Interviewer: Which residue stands out at this site on the heme utilization protein HutZ from Cerasicoccus?

Designer: A helix lysine, which the starting nanobody surrounds with polar side chains from its CDR3 loop. All structures and outcomes here are computed, so treat them as likely but untested by experiment.

Interviewer: The target's sequence is: MPEIDNTIAATEADFAKLIANTRSLMLATAGKSPTPESSYVPYIRDEQGAFYIFVSEMARHTINLRGGNPASIMIIEDEADAVQIFARRRATFTCQPEEIARDSEECTMRLDAFRARFGGMIDTLAGMSDFHLIKLTPTSGRVVLGFAAAFRVTGDNWDQLEQRVATGAKGHR

The starting nanobody, numbered sequentially and not by an antibody scheme, is: QVQLQESGGGLVQAGGSLRLSCAASGSFDDDFVMTWYRQAPGKQREWVATMLGVPRAAYASSVEGRFTLSRDNAKNTVYLQMNSLKPEDTAVYYCNLSIPIKDYWGQGTQVTVSS

Folding the sequences together gives this model.
Amino acid sequence: MPEIDNTIAATEADFAKLIANTRSLMLATAGKSPTPESSYVPYIRDEQGAFYIFVSEMARHTINLRGGNPASIMIIEDEADAVQIFARRRATFTCQPEEIARDSEECTMRLDAFRARFGGMIDTLAGMSDFHLIKLTPTSGRVVLGFAAAFRVTGDNWDQLEQRVATGAKGHR
Amino acid sequence: QVQLQESGGGLVQAGGSLRLSCAASGSFDDDFVMTWYRQAPGKQREWVATMLGVPRAAYASSVEGRFTLSRDNAKNTVYLQMNSLKPEDTAVYYCNLSIPIKDYWGQGTQVTVSS
Repeated sequence: MPEIDNTIAATEADFAKLIANTRSLMLATAGKSPTPESSYVPYIRDEQGAFYIFVSEMARHTINLRGGNPASIMIIEDEADAVQIFARRRATFTCQPEEIARDSEECTMRLDAFRARFGGMIDTLAGMSDFHLIKLTPTSGRVVLGFAAAFRVTGDNWDQLEQRVATGAKGHR
Repeated sequence: QVQLQESGGGLVQAGGSLRLSCAASGSFDDDFVMTWYRQAPGKQREWVATMLGVPRAAYASSVEGRFTLSRDNAKNTVYLQMNSLKPEDTAVYYCNLSIPIKDYWGQGTQVTVSS
């Protein structure tokens, strides 16, 4: 009899591949007004599951993030790769933003990672005083990997999945 | 530009062991995921194991406890240690590398387990 843990393991592998294949995230933010702003940004991720973005003051999402309000992010497979358009593979996180100081050792380390992923354009942006490194720390997460395949993201590193099916009525009332 | 080289396949008696290697070369991000799949004749390709992080890995139920992934980051190489092999493990084993934008596939390495 197959164990439920093995199904979760395959799904965790699919989740890891989705993240590995995707270089940008969709971002939803709000300022003092509750009107949402949707946008997208390139990102990197650390081993604890936090996301980092390097963003201009000229973008409304940067203004909103620097205001400290929570943000929602979505990492979603390309539409062309979707087996079923109604159930595109995607992960969504609610995150708390935190600005990382430009002159810190952490900012230097993260910008090196950005350069490794995105190339020399990062050096150009880093030379502009209006770009800010923002850390987005998850506070909740969900992943959908197909019809009726929705999971809650768990674990200290935001890389584990807990089944969120109809049979889970006990915990989801 | 990115190439995957599988090695280590072959013929082995049931109960035996093999170690497969998948070496990645070329220019790509350090933040990558490597996965092993296998395909027996006349069957669909099935997932075997994924290296989620060192040492964390995920395994298909049919191989859990018998197969172990490991990674040598200095060589961009992932190893699949296959123990207690069964005839049902006979397949072509494929390595898959997931990086931004696309996956890359190796050409496969044959594993044959005789009874």

How do they meet?

Designer: That lysine is the target's K17, on an alanine-rich helix that lies against the binder's framework and loops. The binder's CDR1 faces the target's R117, and CDR2 faces the acidic E12 and D159.

Interviewer: The first substitution is K102A, in the binder's CDR3. What does the lysine do?

Designer: It only grazes the target's N21. Even so, the alanine design underperforms in silico, and the model cannot place it reliably on the target. So faint a contact doesn't explain the loss. The starting design remains the incumbent, the best so far.

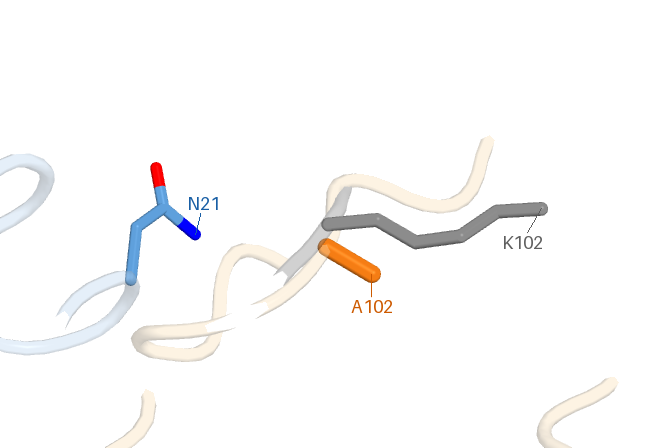
K102A near the target's N21, laid onto the earlier design's pose, with the old side chain gray, the new one orange and target residues blue. Throughout, dashed lines are the polar contacts of just the one model drawn; the text follows the consensus of the predictions, so the two can differ.

Interviewer: What about N96G, in the same loop?

Designer: The binder's N96 hydrogen-bonds to the target's K17. With glycine, predicted binding is reduced, and the substitution is dropped. No dependable pose emerges. Glycine has no side chain to accept that bond, and it may also loosen the base of the loop.

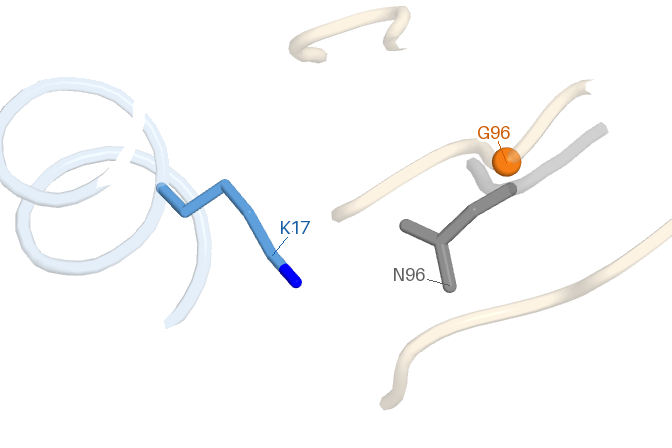
N96G beside the target's K17.

Interviewer: And D31M, in CDR1?

Designer: The binder's D31 forms a salt bridge with the target's R117. The methionine design ranks far higher and becomes the incumbent. M31 still lies against R117 and also reaches the target's I44 and R45. Arginine has a hydrocarbon stem beneath its charged tip, so a flexible nonpolar side chain can nestle among these residues. That burial is probably worth more than the salt bridge, especially as the binder's D29 already pairs with R117.

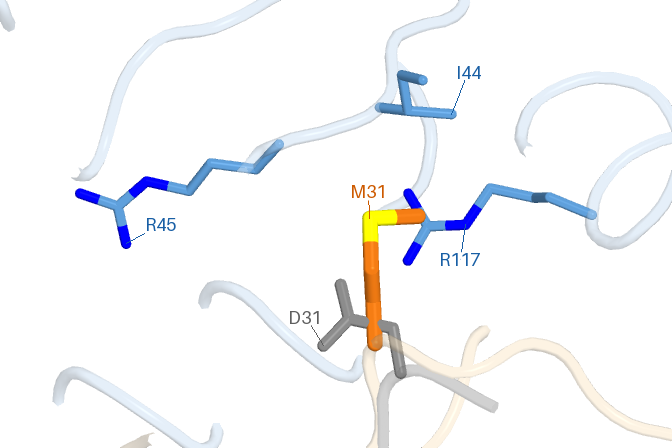
D31M with the target's I44, R45 and R117.

Interviewer: With M31 in place, how does P100D+I101G fare?

Designer: In CDR3, P100 rests against the target's R23, and I101 makes a backbone-to-backbone hydrogen bond with the target's N21. The design underperforms by a wide margin and is set aside. D100 gains a backbone bond to the target's A20 and a salt bridge with R117, while G101 only skims A20, N21 and R23. The new bonds apparently don't repay what the loop loses, though this design cannot divide the blame between the substitutions.

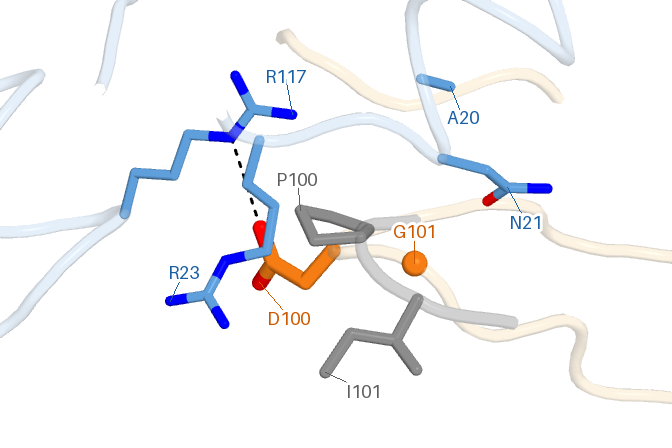
P100D+I101G with the target's A20, N21, R23 and R117.

Interviewer: What happens with R56T, in CDR2?

Designer: The binder's R56 forms salt bridges with the target's E12 and D159 and leans on Q160. Threonine is predicted to be very harmful, so arginine stays. The variant finds no trustworthy position on the target. A short, neutral side chain presumably can neither reach this acidic patch nor balance its charge.

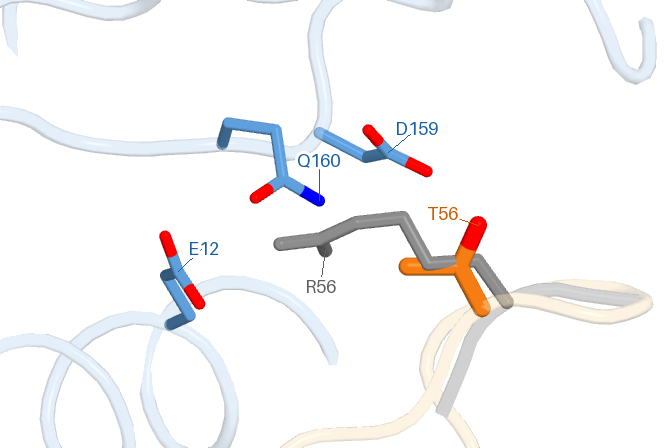
R56T with the target's E12, D159 and Q160.

Interviewer: How about A58R+P100D?

Designer: The binder's A58, in CDR2, touches the target's A9, and P100 has its contact with R23. This pair ranks far below the incumbent and is not kept. Its pose is too uncertain to read contacts from. P100D is shared with an earlier poor design, which makes it a suspect, but the effect of A58R cannot be separated out.

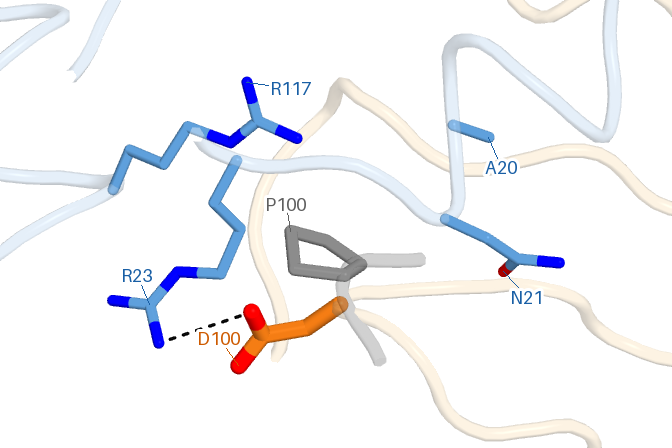
The P100D substitution of A58R+P100D, with the target's A20, N21, R23 and R117.

Interviewer: And L52V+P100D?

Designer: L52, in the binder's CDR2, sits against the target's E12, while P100 again meets R23. Predicted binding is greatly reduced, and the incumbent holds. The model settles on no clear arrangement. Valine's shorter reach might matter, but with P100D present I can't say what it costs.

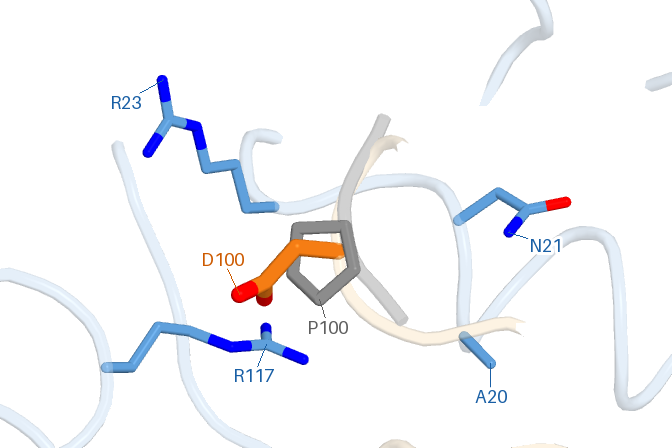
The P100D substitution of L52V+P100D, laid onto the earlier design's pose, with the target's A20, N21, R23 and R117.

Interviewer: What does P100D do alone?

Designer: It replaces just the proline against the target's R23. The design ranks far lower, without a reliable pose, and is discarded. This substitution is therefore enough for a large loss, and the paired designs say little about their other substitutions. Proline restricts the backbone, so it may hold CDR3 in a shape that fits the target.

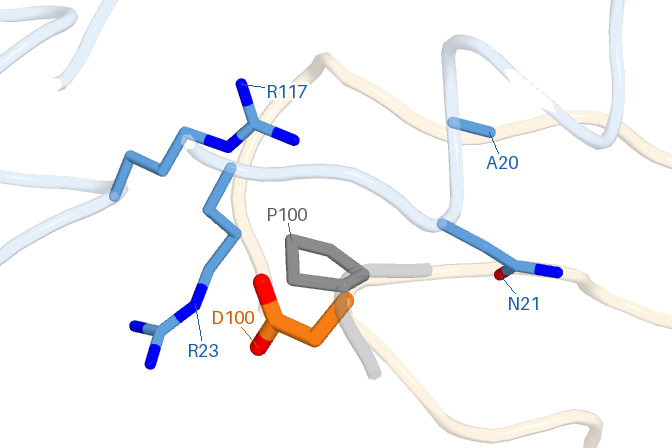
P100D alone, with the target's A20, N21, R23 and R117.

Interviewer: What about T35N+Y59S?

Designer: The binder's T35, in CDR1, brushes the target's K17, and Y59, in CDR2, brushes A9. Together the substitutions are predicted to be very harmful, and neither is carried forward. The placement on the target becomes uncertain. Such light contacts don't account for that. One or both residues may support the nanobody's own structure.

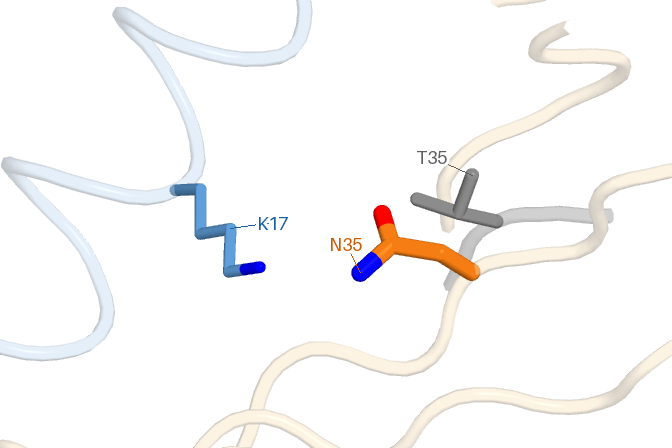
The T35N substitution of T35N+Y59S, near the target's K17.

Interviewer: How does P100H compare with the incumbent?

Designer: Here an aromatic ring replaces the proline beside the target's R23. It underperforms heavily in silico, so P100 stays. H100 touches R23 and R117 and makes a backbone bond to A20, while the binder's I101 gains a contact with N21. More contacts evidently need not mean a better design. Aspartate and histidine differ greatly yet both do badly, which suggests that losing proline's constraint is the common problem.

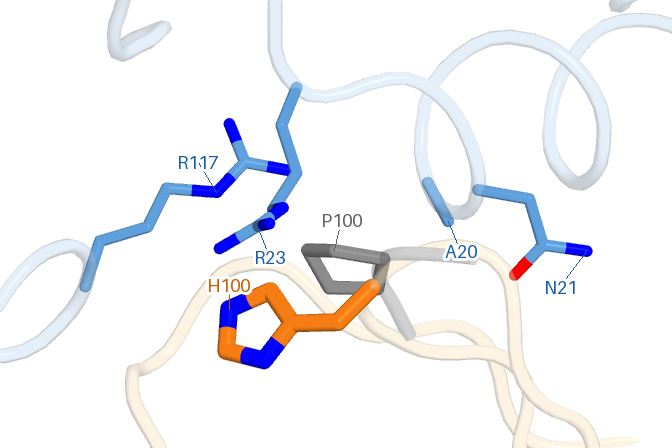
P100H with the target's A20, N21, R23 and R117.

Interviewer: And S98D, also in CDR3?

Designer: The binder's S98 lies against the target's K17 and hydrogen-bonds to it. With aspartate, predicted binding is sharply reduced, and the serine is retained. No convincing pose is found. An acid beside a lysine sounds attractive, but the binder's D103 already pairs with K17. Another carboxylate may repel D103 or crowd a space that suits a small hydroxyl.

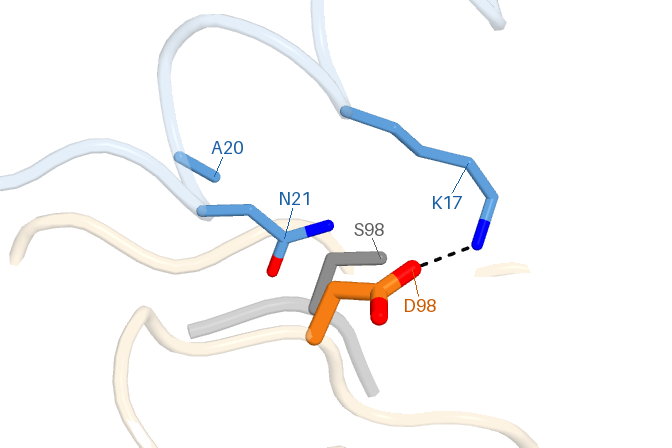
S98D with the target's K17, A20 and N21.

Interviewer: What comes of D29N, in CDR1?

Designer: The binder's D29 rests against the target's R117 and forms a salt bridge with it. The asparagine design ranks lower and is not adopted. N29 keeps no lasting contact with the target, and the binder's M31 loses touch with I44. Asparagine is nearly the same size as aspartate, so the charge is probably what matters, perhaps by anchoring the loop where M31 can reach its partners.

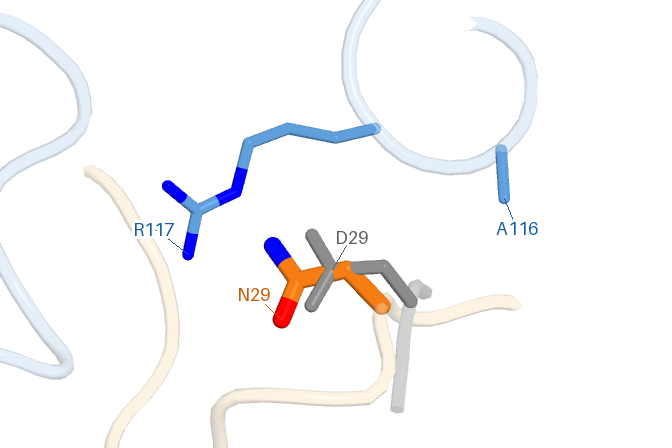
D29N with the target's A116 and R117.

Interviewer: How does V54P+A58R do?

Designer: Both are in CDR2, where V54 has no persistent target contact and A58 touches the target's A9. The design outperforms the incumbent in silico and takes its place, with M31 retained. P54 makes no lasting contact either. R58 keeps the A9 contact, lies along E12, forms salt bridges with E12 and D159, and hydrogen-bonds to the backbone of D159.

A long cation suits that acidic patch, so R58 is a plausible source of the gain. But proline could help by shaping the loop, and neither substitution is tested alone. The earlier loss with A58R+P100D probably reflects P100D.

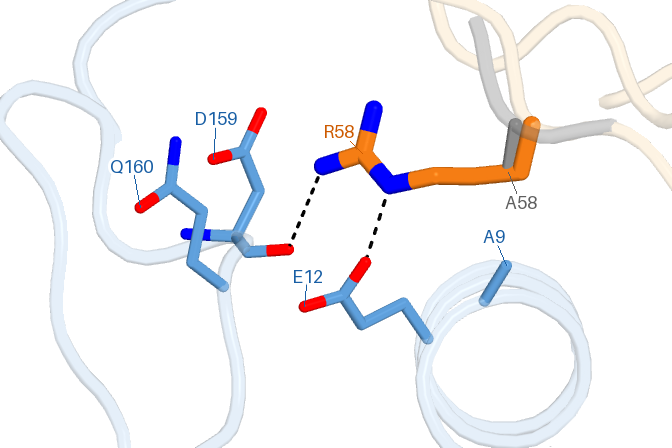
The A58R substitution of V54P+A58R, with the target's A9, E12, D159 and Q160.

Interviewer: Building on that, what about P55N?

Designer: The binder's P55, now next to another proline in CDR2, has no consistent contact with the target. Predicted binding is improved with asparagine, making this the new incumbent. N55 also stays clear of the target, but the neighbouring P54 now meets the target's E47. The benefit looks indirect. Consecutive prolines are very restrictive, and replacing one may let the loop settle closer.

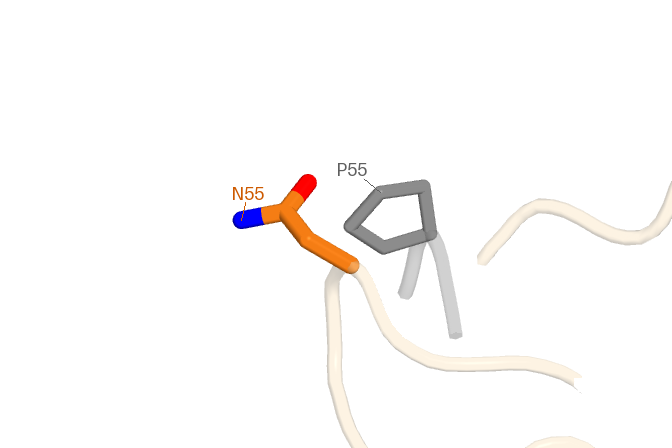
P55N, with no target residue close enough to be drawn.

Interviewer: And P54I+K102R?

Designer: The binder's P54 sits against the target's E47, and K102 grazes N21. Predicted binding is essentially unchanged, so the incumbent stays. I54 keeps the E47 contact and adds a hydrogen bond to it through the backbone NH that proline lacks. R102 touches N21 as lightly as lysine does. The pair appears harmless, although opposing effects could be cancelling.

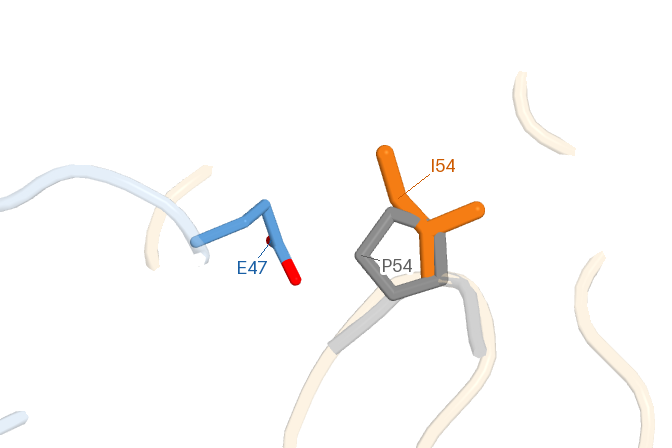
The P54I substitution of P54I+K102R, with the target's E47.

Interviewer: Which design comes out best overall?

Designer: The one carrying D31M+V54P+P55N+A58R. It ranks far higher than the start, and its interface is predicted with confidence.

Its sequence is: QVQLQESGGGLVQAGGSLRLSCAASGSFDDMFVMTWYRQAPGKQREWVATMLGPNRARYASSVEGRFTLSRDNAKNTVYLQMNSLKPEDTAVYYCNLSIPIKDYWGQGTQVTVSS

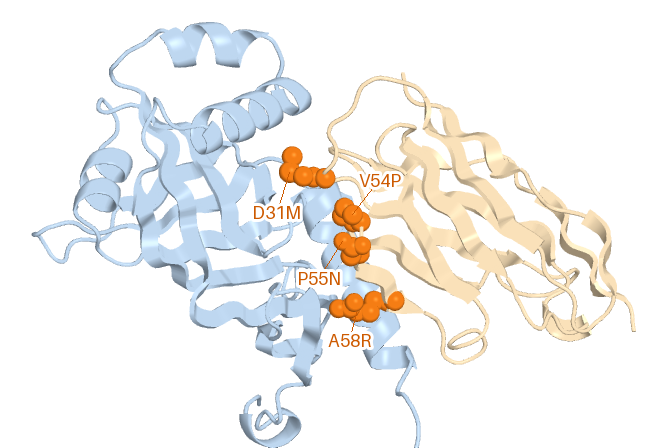
The whole final complex, with the target pale blue, the binder pale orange and the side chains that differ from the start as orange spheres.

Interviewer: So what does this target want from a binder?

Designer: The predictions favor a flexible nonpolar side chain at binder position 31, against the target's I44, R45 and R117, with an acid at 29 to pair with R117. They favor arginines in CDR2 for the acidic patch. In the final model, R58 pairs with the target's E12 and D159, and R56 with E47 and D159, although the case for R58 rests on a paired substitution. Position 55 does better as asparagine than as a second proline.

Around the target's K17, the favored binder residues are neutral hydrogen-bond partners at 96 and 98, alongside the acidic D103. Proline at 100 seems to hold that loop against N21 and R23. The binder's V33, W47, T50 and L52 cover the helix alanines, though none is varied alone.

The predictions argue against replacing P100, adding an acid at 98, neutralizing D29, or cutting back N96, R56 or K102. They also caution against assuming that residues with faint contacts, such as K102 or the T35 and Y59 pair, are free to change.